# Side-chain replacements in a nanobody against a peptidylprolyl isomerase

The target is a peptidylprolyl isomerase from leotiomyceta.

Target sequence: MGVQKTTLQEGTGPIPKPGQQVTIQYTGYLKDTTKPDNKGEKFDSSVGRGPFVVQIGTGQVIKGWDEGVTTMKQGEKATLDITSGFPGHIPPNASLIFDVELQKVQ

Starting nanobody, numbered sequentially along the chain: QVQLQESGGGLVQAGGSLRLSCTTSGFDFRQYAGSWFRQAPGEEREFVGRIQSVGDRTRYADSVKGRFTISRDNAKNTFYLQMNSLKTEDTAVYYCAALHIILDVTYWGQGTQVTVSS

Modelled complex:
């Protein structure tokens, strides 16, 4: 499995099924094991822009999100540690850390 | 339709400056990182720099660090490459790109020529 989820705050709502829309607040970091919580440079965040709305579990996002978010309950806050992918312009083999909050499942 | 269009390229003497613009349309650029790449004839495309979608955080290739600066204006759907202290080895076609890491989507411009004469 290319993602490890660590729950920070348990949710009480439904777990999204593949094909459902999710509303997520997130902050993404390049993984850097020399830094606290392995959080290196922040590369993206939905904070200040409004939550990110996307279909989950169907390949519309990177695999680590499809796998990690479909294990979360609505209301849950978690860290997703995504083992090396090949995201476009990011240097090869970059690992990513996301803090995520699953706000809504529709 | 998605479009990225570079402008501002041209001929400049070594030591001079140029400012490139990349104007985007057809997608919500606020969610995307803006990137610049360059390619000289017979060479592989080379990463120049990137500005993140949040906080104006930037990263540069070592070859341009301290000379090039990337900025963005989300209200104008535009990001820029300010090139100072230009060298002849900076001669290349410069491409802009918009990247969404989570969606794994990259959009590319068509390129603009920069030629630095000695």
């Amino acid at each position: 499995m290319g993602v490890q989820k660590t729950t920070l705050q348990e949710g009480t709502g439904p777990i999204p099924k593949p094909g459902q829309q999710v509303t997520i607040q997130y902050t993404g970091y390049l993984k850097d094991t020399t830094k606290p919580d392995n959080k290196g440079e922040k590369f993206d965040s939905s904070v200040g822009r409004g939550p990110f709305v996307v279909q989950i579990g169907t390949g519309q996002v990177i695999k680590g999100w499809d796998e990690g978010v479909t294990t979360m309950k609505q209301g849950e806050k978690a860290t997703l540690d995504i083992t090396s992918g090949f995201p476009g312009h990011i240097p090869p083999n970059a690992s990513l850390i996301f803090d995520v909050e699953l706000q809504k499942v529709q | 339709q998605v479009q990225l269009q570079e402008s501002g390229g041209g001929l400049v003497q070594a030591g001079g400056s140029l400012r490139l613009s990349c104007t985007t349309s057809g997608f919500d650029f606020r969610q995307y990182a803006g990137s610049w790449f360059r390619q000289a004839p017979g060479e592989e495309r080379e990463f120049v720099g990137r500005i993140q979608s949040v906080g104006d955080r930037t990263r540069y290739a070592d070859s341009v660090k301290g000379r090039f600066t990337i900025s963005r204006d989300n209200a104008k759907n535009t990001f820029y490459l300010q090139m100072n202290s230009l060298k002849t080895e900076d001669t290349a076609v410069y491409y802009c790109a918009a990247l969404h890491i989570i969606l794994d989507v990259t959009y590319w411009g068509q390129g603009t020529q920069v030629t630095v004469s000695s």

Every structure and binding effect described here is a computer prediction, not a measurement.

Trial 1. What do R30→E in CDR1 and T58→K in CDR2 do for the starting nanobody? Result: the pair is predicted to be harmless, but brings no gain. Binder position 30 only grazes target R49 with either charge, and position 58 gives up a faint contact with target E41. Both sit at the margin of this interface, and the starting design remains the current lead.

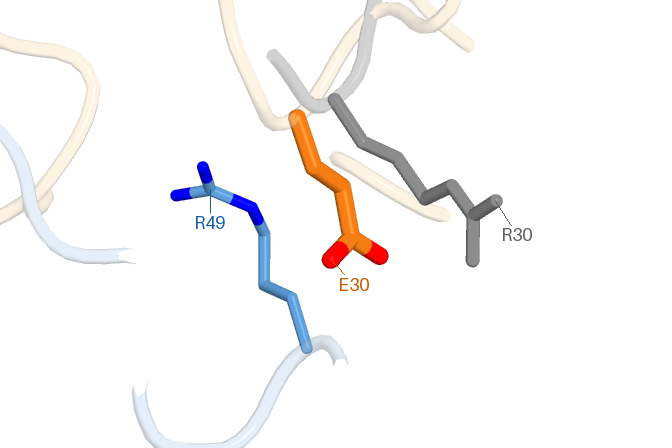
R30→E beside target R49, with the old side chain in gray, the new one in orange and the target in blue. In every panel, a dashed line is a polar contact in that particular model; a bond that most other predictions lack is treated as absent in the text.

Trial 2. Does shortening a CDR2 amide, Q52→N, make a difference? Result: predicted affinity holds about level. Glutamine rests against target F43, while asparagine only brushes target K42 and F43. Elsewhere, binder R50 gains a salt bridge to target E41, which may offset the looser packing. The current lead keeps Q52.

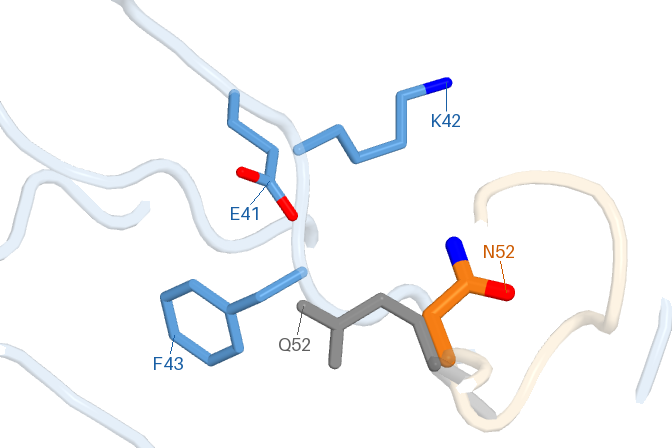
Q52→N with target E41, K42 and F43.

Trial 3. How does a nonpolar side chain fare at the same site, with Q52→M? Result: the modelled interface is about as good as before. Methionine lies against target F43 as glutamine does. Binder V54 also reaches that ring, but binder R59 loses its salt bridge to target E41. The trade appears even, and the replacement is not kept.

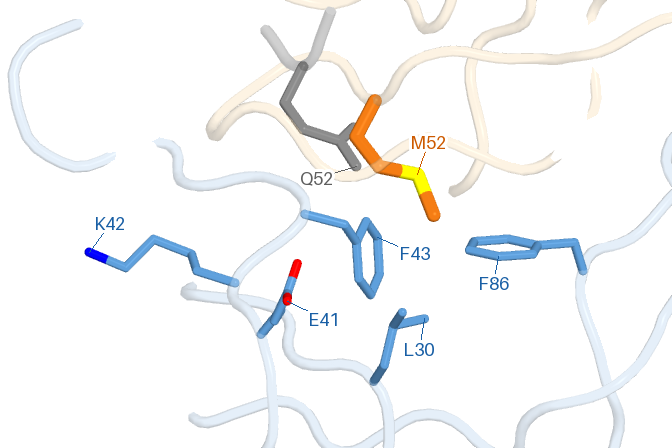
Q52→M among target L30, E41, K42, F43 and F86.

Trial 4. What happens when CDR3 takes on an acid through L103→D? Result: predicted affinity falls. Leucine packs against the ring of target F52, on a strand, whereas aspartate makes only glancing contact with target F52, Q60 and V61. Binder H100 gains hydrogen bonds to target Y26 and D44, but these apparently cannot make up for the lost hydrophobic contact.

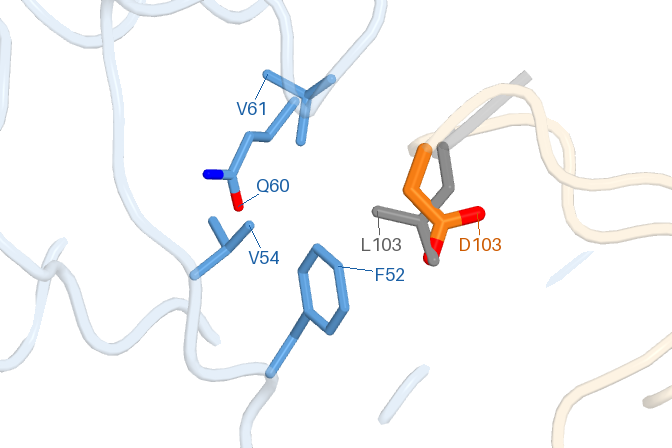
L103→D near target F52, Q60 and V61.

Trial 5. What is the effect of a proline in CDR2, S53→P? Result: the replacement is predicted to be harmless. Serine hydrogen-bonds to target D44 and R49, while proline simply sits against D44, and the salt bridge from binder R59 to target E41 disappears. The contacts do not explain why these losses cost so little. The current lead keeps its serine.

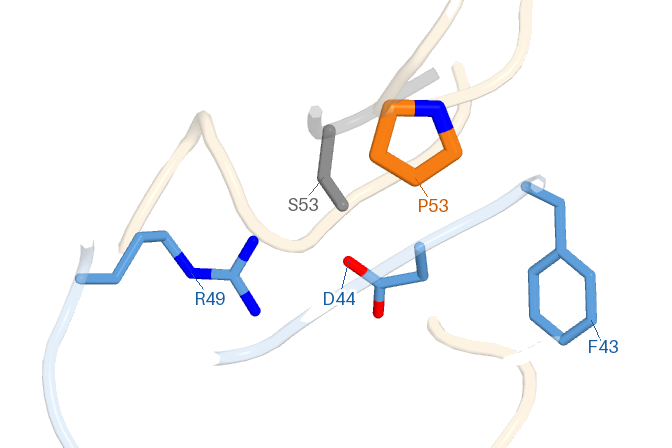
S53→P with target F43, D44 and R49.

Trial 6. How do S35→N in CDR1 and R57→E in CDR2 fare together? Result: the modelled interface improves, and this design becomes the current lead. Binder position 35 loses a faint contact with target H89. At position 57, arginine only skims target E41 and K42, whereas glutamate packs against E41 despite their like charges. Binder Q52 also gains a hydrogen bond to target E41. A closer fit to this target loop may outweigh the repulsion, though the trial cannot separate the two replacements.

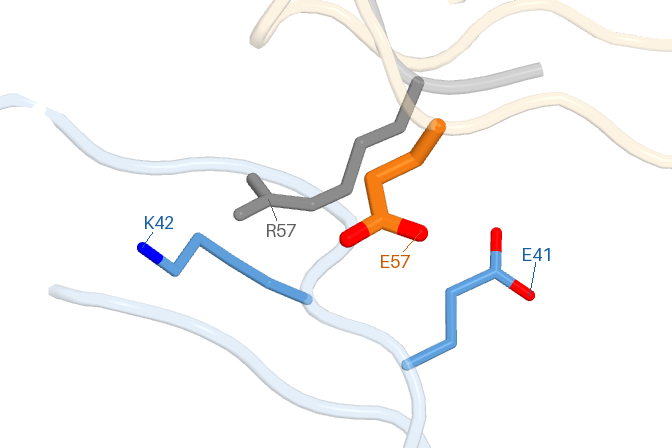
R57→E beside target E41 and K42.

Trial 7. What follows from pairing S53→E in CDR2 with I102→N in CDR3? Result: the pair is predicted to be very harmful, and the nanobody can no longer be placed reliably on the target. In the current lead, S53 hydrogen-bonds to target D44 and the backbone of F43. Binder I102 nestles among target Y26, F52, V61, W65 and F98, with a backbone-to-backbone hydrogen bond to I62. A polar amide probably suits that hydrophobic pocket poorly, and glutamate may repel target D44, so either replacement could be responsible.

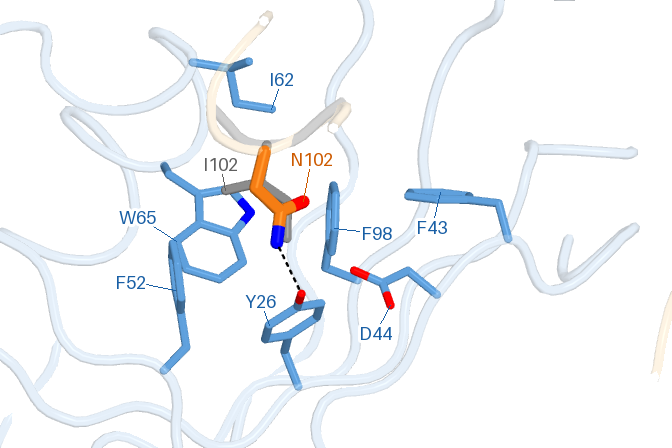
I102→N with target Y26, F52, I62, W65 and F98.

Trial 8. What does Q52→N do now that the binder carries N35 and E57? Result: predicted affinity rises, and N52 joins the current lead. Asparagine keeps the packing against target F43 and exchanges glutamine's hydrogen bond to target E41 for one to the backbone of K42. Binder E57 also bonds to that backbone, D56 forms a salt bridge with target K42, and R30 gains a backbone hydrogen bond to target R49. These gains seem to outweigh the contacts lost between binder S53 and the target F43 backbone, and between binder V54 and target D44. The same replacement is neutral in trial 2, so its value appears to depend on its neighbours.

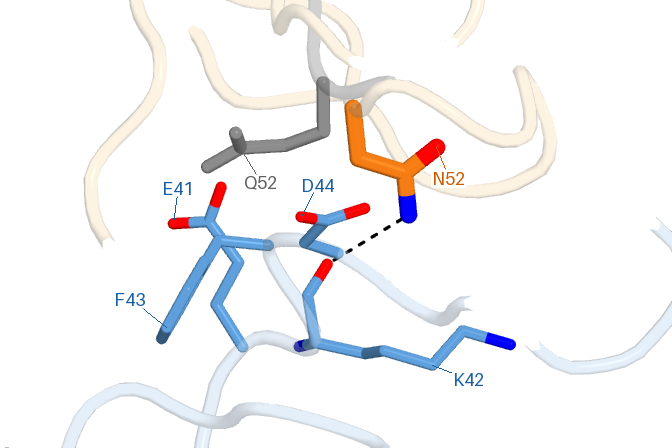
Q52→N along target E41, K42, F43 and D44.

Trial 9. How does methionine compare with that asparagine, in N52→M? Result: the modelled interface deteriorates sharply. Methionine still meets target F43, but its side chain cannot supply the hydrogen bond to the K42 backbone. Binder R30, R50 and D56 also lose polar links to target R49, I90 and K42, respectively. This suggests that asparagine supports a wider network that packing alone does not.

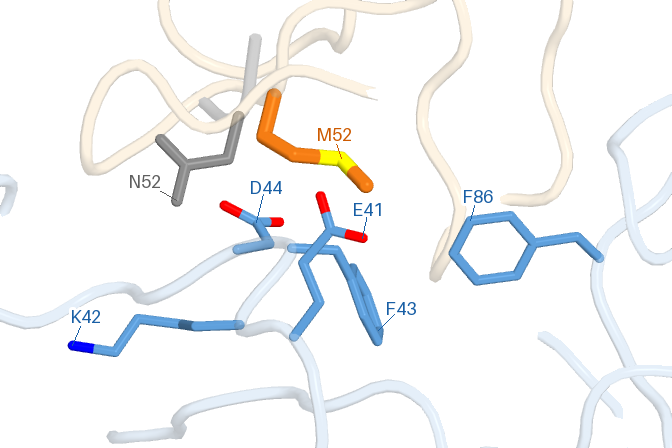
N52→M with target K42, F43 and F86.

Trial 10. What if binder position 57 returns to arginine, E57→R? Result: predicted affinity falls steeply. Glutamate lies against target K42 and hydrogen-bonds to its backbone, while arginine hardly reaches E41 or K42. The salt bridge from binder D56 to K42 goes too, as do the links from binder R30 and R59 to target R49 and E41. A positive charge is plausibly a poor neighbour for the target lysine.

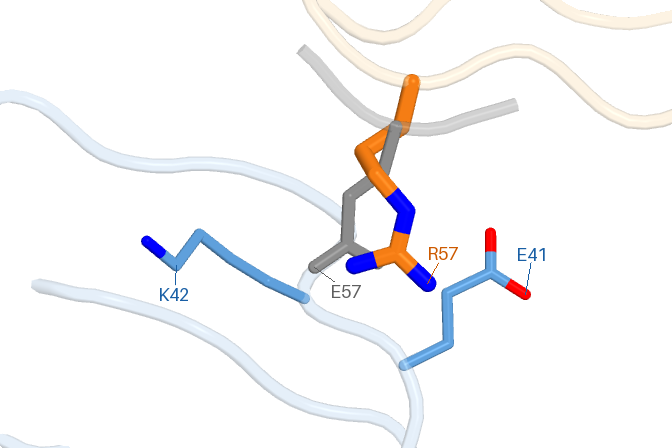
E57→R beside target E41 and K42.

Trial 11. What do two aromatic rings, N52→F in CDR2 and T106→Y in CDR3, bring? Result: together they are predicted to be harmful. The phenylalanine packs against target L30 and F43 but forfeits the hydrogen bond to the K42 backbone, and the tyrosine turns a light touch on target H89 into packing. Binder S53 gains bonds to the target F43 backbone, while binder R50 loses its salt bridge to target E41 and R30 its bond to target R49. The added packing seems not to repay the polar losses.

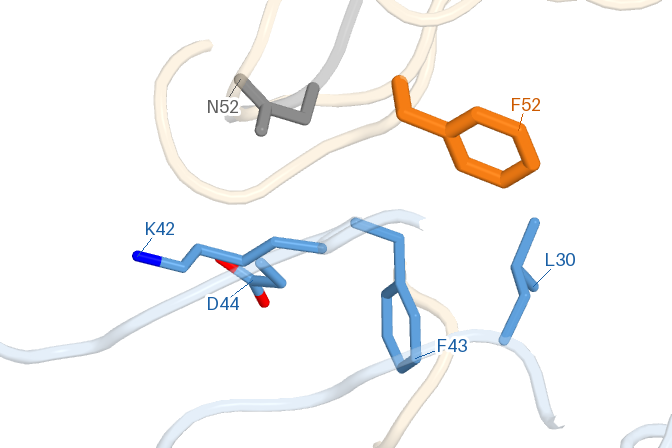
N52→F among target L30, K42, F43 and D44.

Trial 12. How does a longer side chain behave at binder position 53, with S53→M? Result: there is a large fall in predicted affinity. Serine's hydrogen bonds to target D44 and R49 give way to plain packing against the same residues. Binder R30, R50 and V54 also lose contacts with target R49, I90 and S45, respectively. Since compact proline is tolerated in trial 5, albeit in a different background, bulk may matter more than the missing hydroxyl.

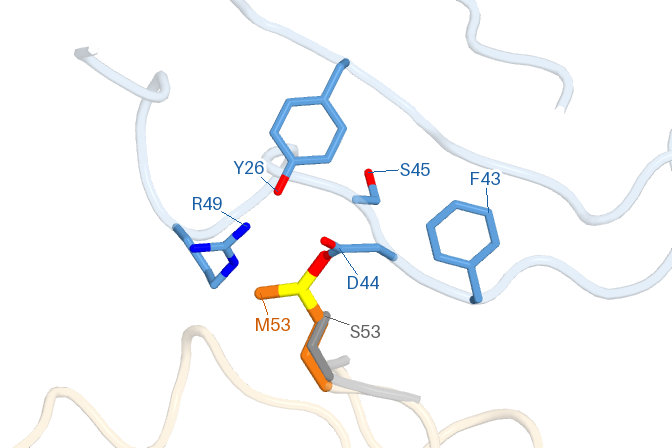
S53→M with target D44, S45 and R49.

Trial 13. What does trimming a CDR2 side chain to a methyl group, E57→A, do? Result: the modelled interface deteriorates. Alanine loses glutamate's packing against target K42 and the hydrogen bond to its backbone, leaving only slight contact with E41 and K42. No other contacts change, which suggests that the glutamate contributes directly, beyond merely displacing arginine.

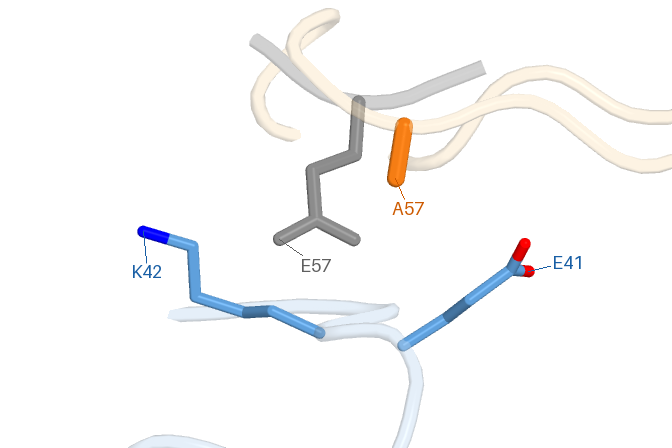
E57→A near target E41 and K42.

Trial 14. What comes of combining S53→D in CDR2 with L99→P in CDR3? Result: the combination is predicted to be strongly harmful. In place of serine's hydrogen bonds, aspartate forms a salt bridge to target R49, but it also sits close to the negative D44. Proline contacts target F86 where leucine contacts H89, and binder R30 loses its bond to target R49. Charge repulsion and a constrained CDR3 backbone are both plausible causes.

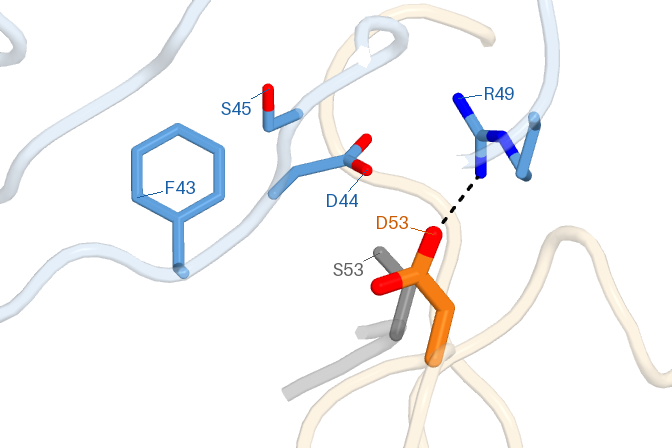
S53→D with target F43, D44, S45 and R49.

Trial 15. How does an uncharged polar residue fare in CDR3, with L103→N? Result: predicted affinity falls a long way. Like aspartate in trial 4, asparagine gives up leucine's packing against target F52 and only skirts F52, Q60 and V61. Both the charged and the neutral variant lose ground, so the likely cause is the missing hydrophobic surface.

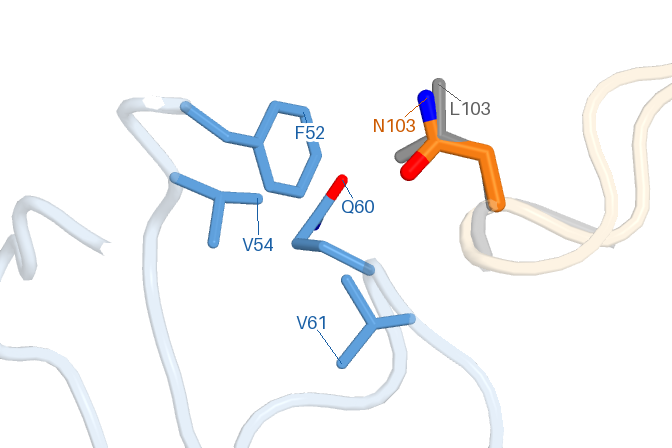
L103→N near target F52, Q60 and V61.

Trial 16. Do E57→D in CDR2 and I102→L in CDR3 shift the balance? Result: predicted affinity is essentially unchanged, and the current lead stays. Aspartate keeps the hydrogen bond to the target K42 backbone, though it loses the packing there and lies near the like-charged E41. Leucine fills the same pocket as isoleucine and retains the backbone bond to target I62. Nearby, binder I101 gains contact with target L96 as H100 leaves target F52. Preserving each site's chemistry seems to be enough here.

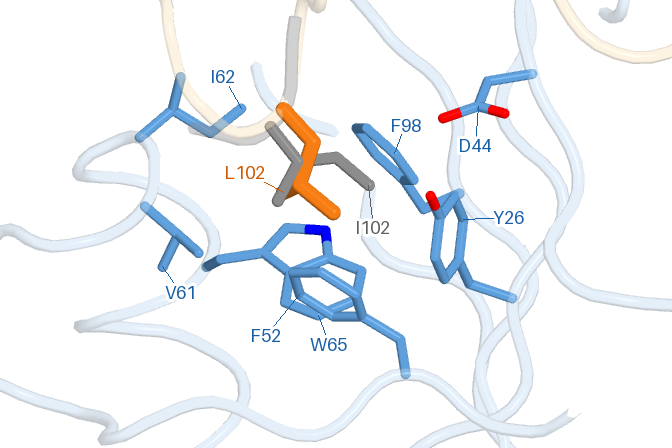
I102→L among target Y26, F52, V61, I62, W65 and F98.

Trial 17. What happens when R30→S in CDR1 accompanies E57→R? Result: the modelled interface deteriorates severely. Binder position 30 loses its backbone hydrogen bond to target R49, and position 57 keeps only a trace of its contact with target K42. Binder N52 and D56 lose their links to K42 as well. The pattern resembles trial 10, so the arginine at 57 could account for much of the damage.

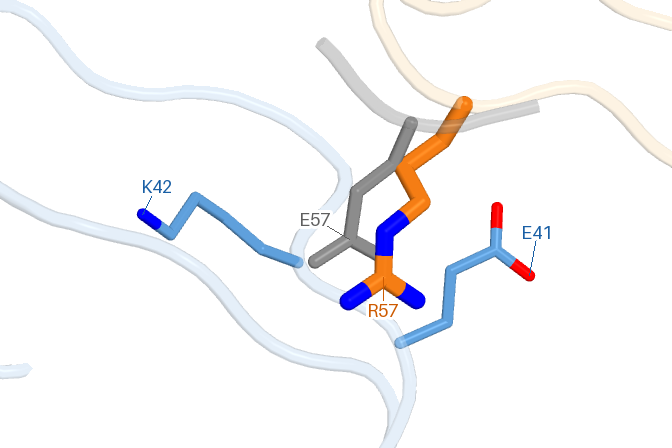
E57→R with target E41 and K42.

Trial 18. Does removing a methyl group from CDR1, A33→G, matter? Result: the replacement is predicted to be helpful, and it enters the current lead. Neither alanine nor glycine makes a lasting contact with the target, so the contacts do not explain the gain. Glycine might give the binding loops more room to settle, but that is conjecture.

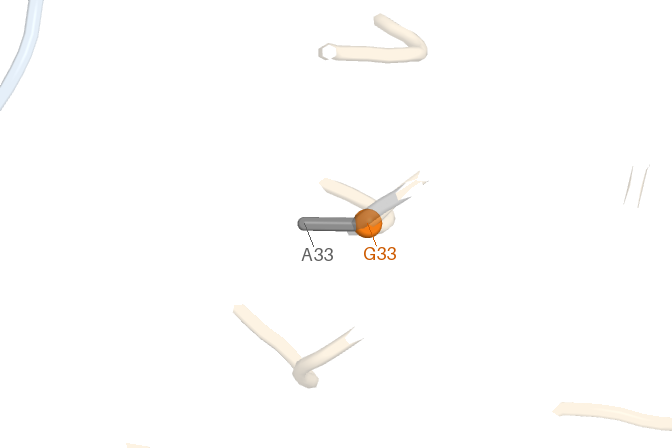
A33→G, with no target residue close enough to be drawn.

Trial 19. How does CDR2 respond to N52→R together with E57→T? Result: predicted affinity falls. Arginine packs against target E41 and F43 and forms a salt bridge with E41, while threonine also leans on E41. Both positions lose their hydrogen bonds to the target K42 backbone, and binder D56 loses its salt bridge to that lysine. Although binder V54 gains packing against target K42 and F43, the polar network around K42 appears to be worth more.

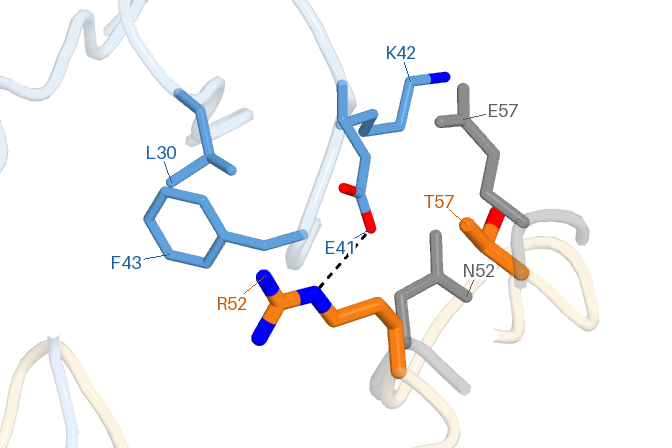
N52→R and E57→T with target L30, E41, K42 and F43.

The best design overall is the one from trial 18. It carries A33→G, S35→N, Q52→N and R57→E, and its interface is confidently modelled and predicted to be far better than that of the starting nanobody.

Final sequence: QVQLQESGGGLVQAGGSLRLSCTTSGFDFRQYGGNWFRQAPGEEREFVGRINSVGDETRYADSVKGRFTISRDNAKNTFYLQMNSLKTEDTAVYYCAALHIILDVTYWGQGTQVTVSS

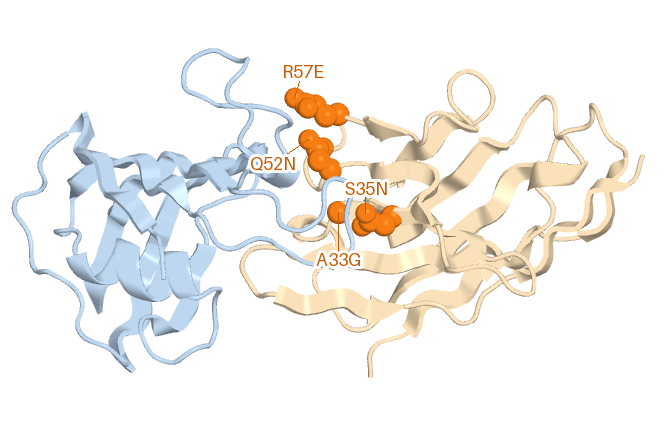
The whole final complex, with the target in pale blue, the binder in pale orange and the side chains that differ from the start as orange spheres.

For this target, the predictions favor a hydrophobic CDR3 working beside a largely polar CDR2. Binder position 102 suits a branched nonpolar side chain in the pocket formed by target Y26, F52, V61, W65 and F98, with leucine appearing to serve about as well as isoleucine. Position 103 favors leucine against target F52. Binder H100 and I101 extend this packing across target F52, F43 and F86, and framework F47 meets target I90, though none of these binder residues is varied here.

In CDR2, the predictions favor asparagine at 52 together with an acidic residue at 57, both hydrogen-bonded to the backbone of target K42. Around them, binder D56 pairs with that lysine, and R50 and R59 pair with target E41. Position 53 does best with a compact, uncharged residue such as serine beside target D44. In CDR1, glycine is preferred to alanine at 33 despite having no steady contact.

The predictions argue against polar residues at binder position 103, arginine or alanine at 57, and methionine at 53 or in place of N52. Acids at 53, asparagine at 102, and phenylalanine or arginine at 52 also look unfavorable, although each appears only alongside another replacement. Overall, they favor preserving the hydrophobic CDR3 contacts and the network around target K42 over adding contacts at their expense.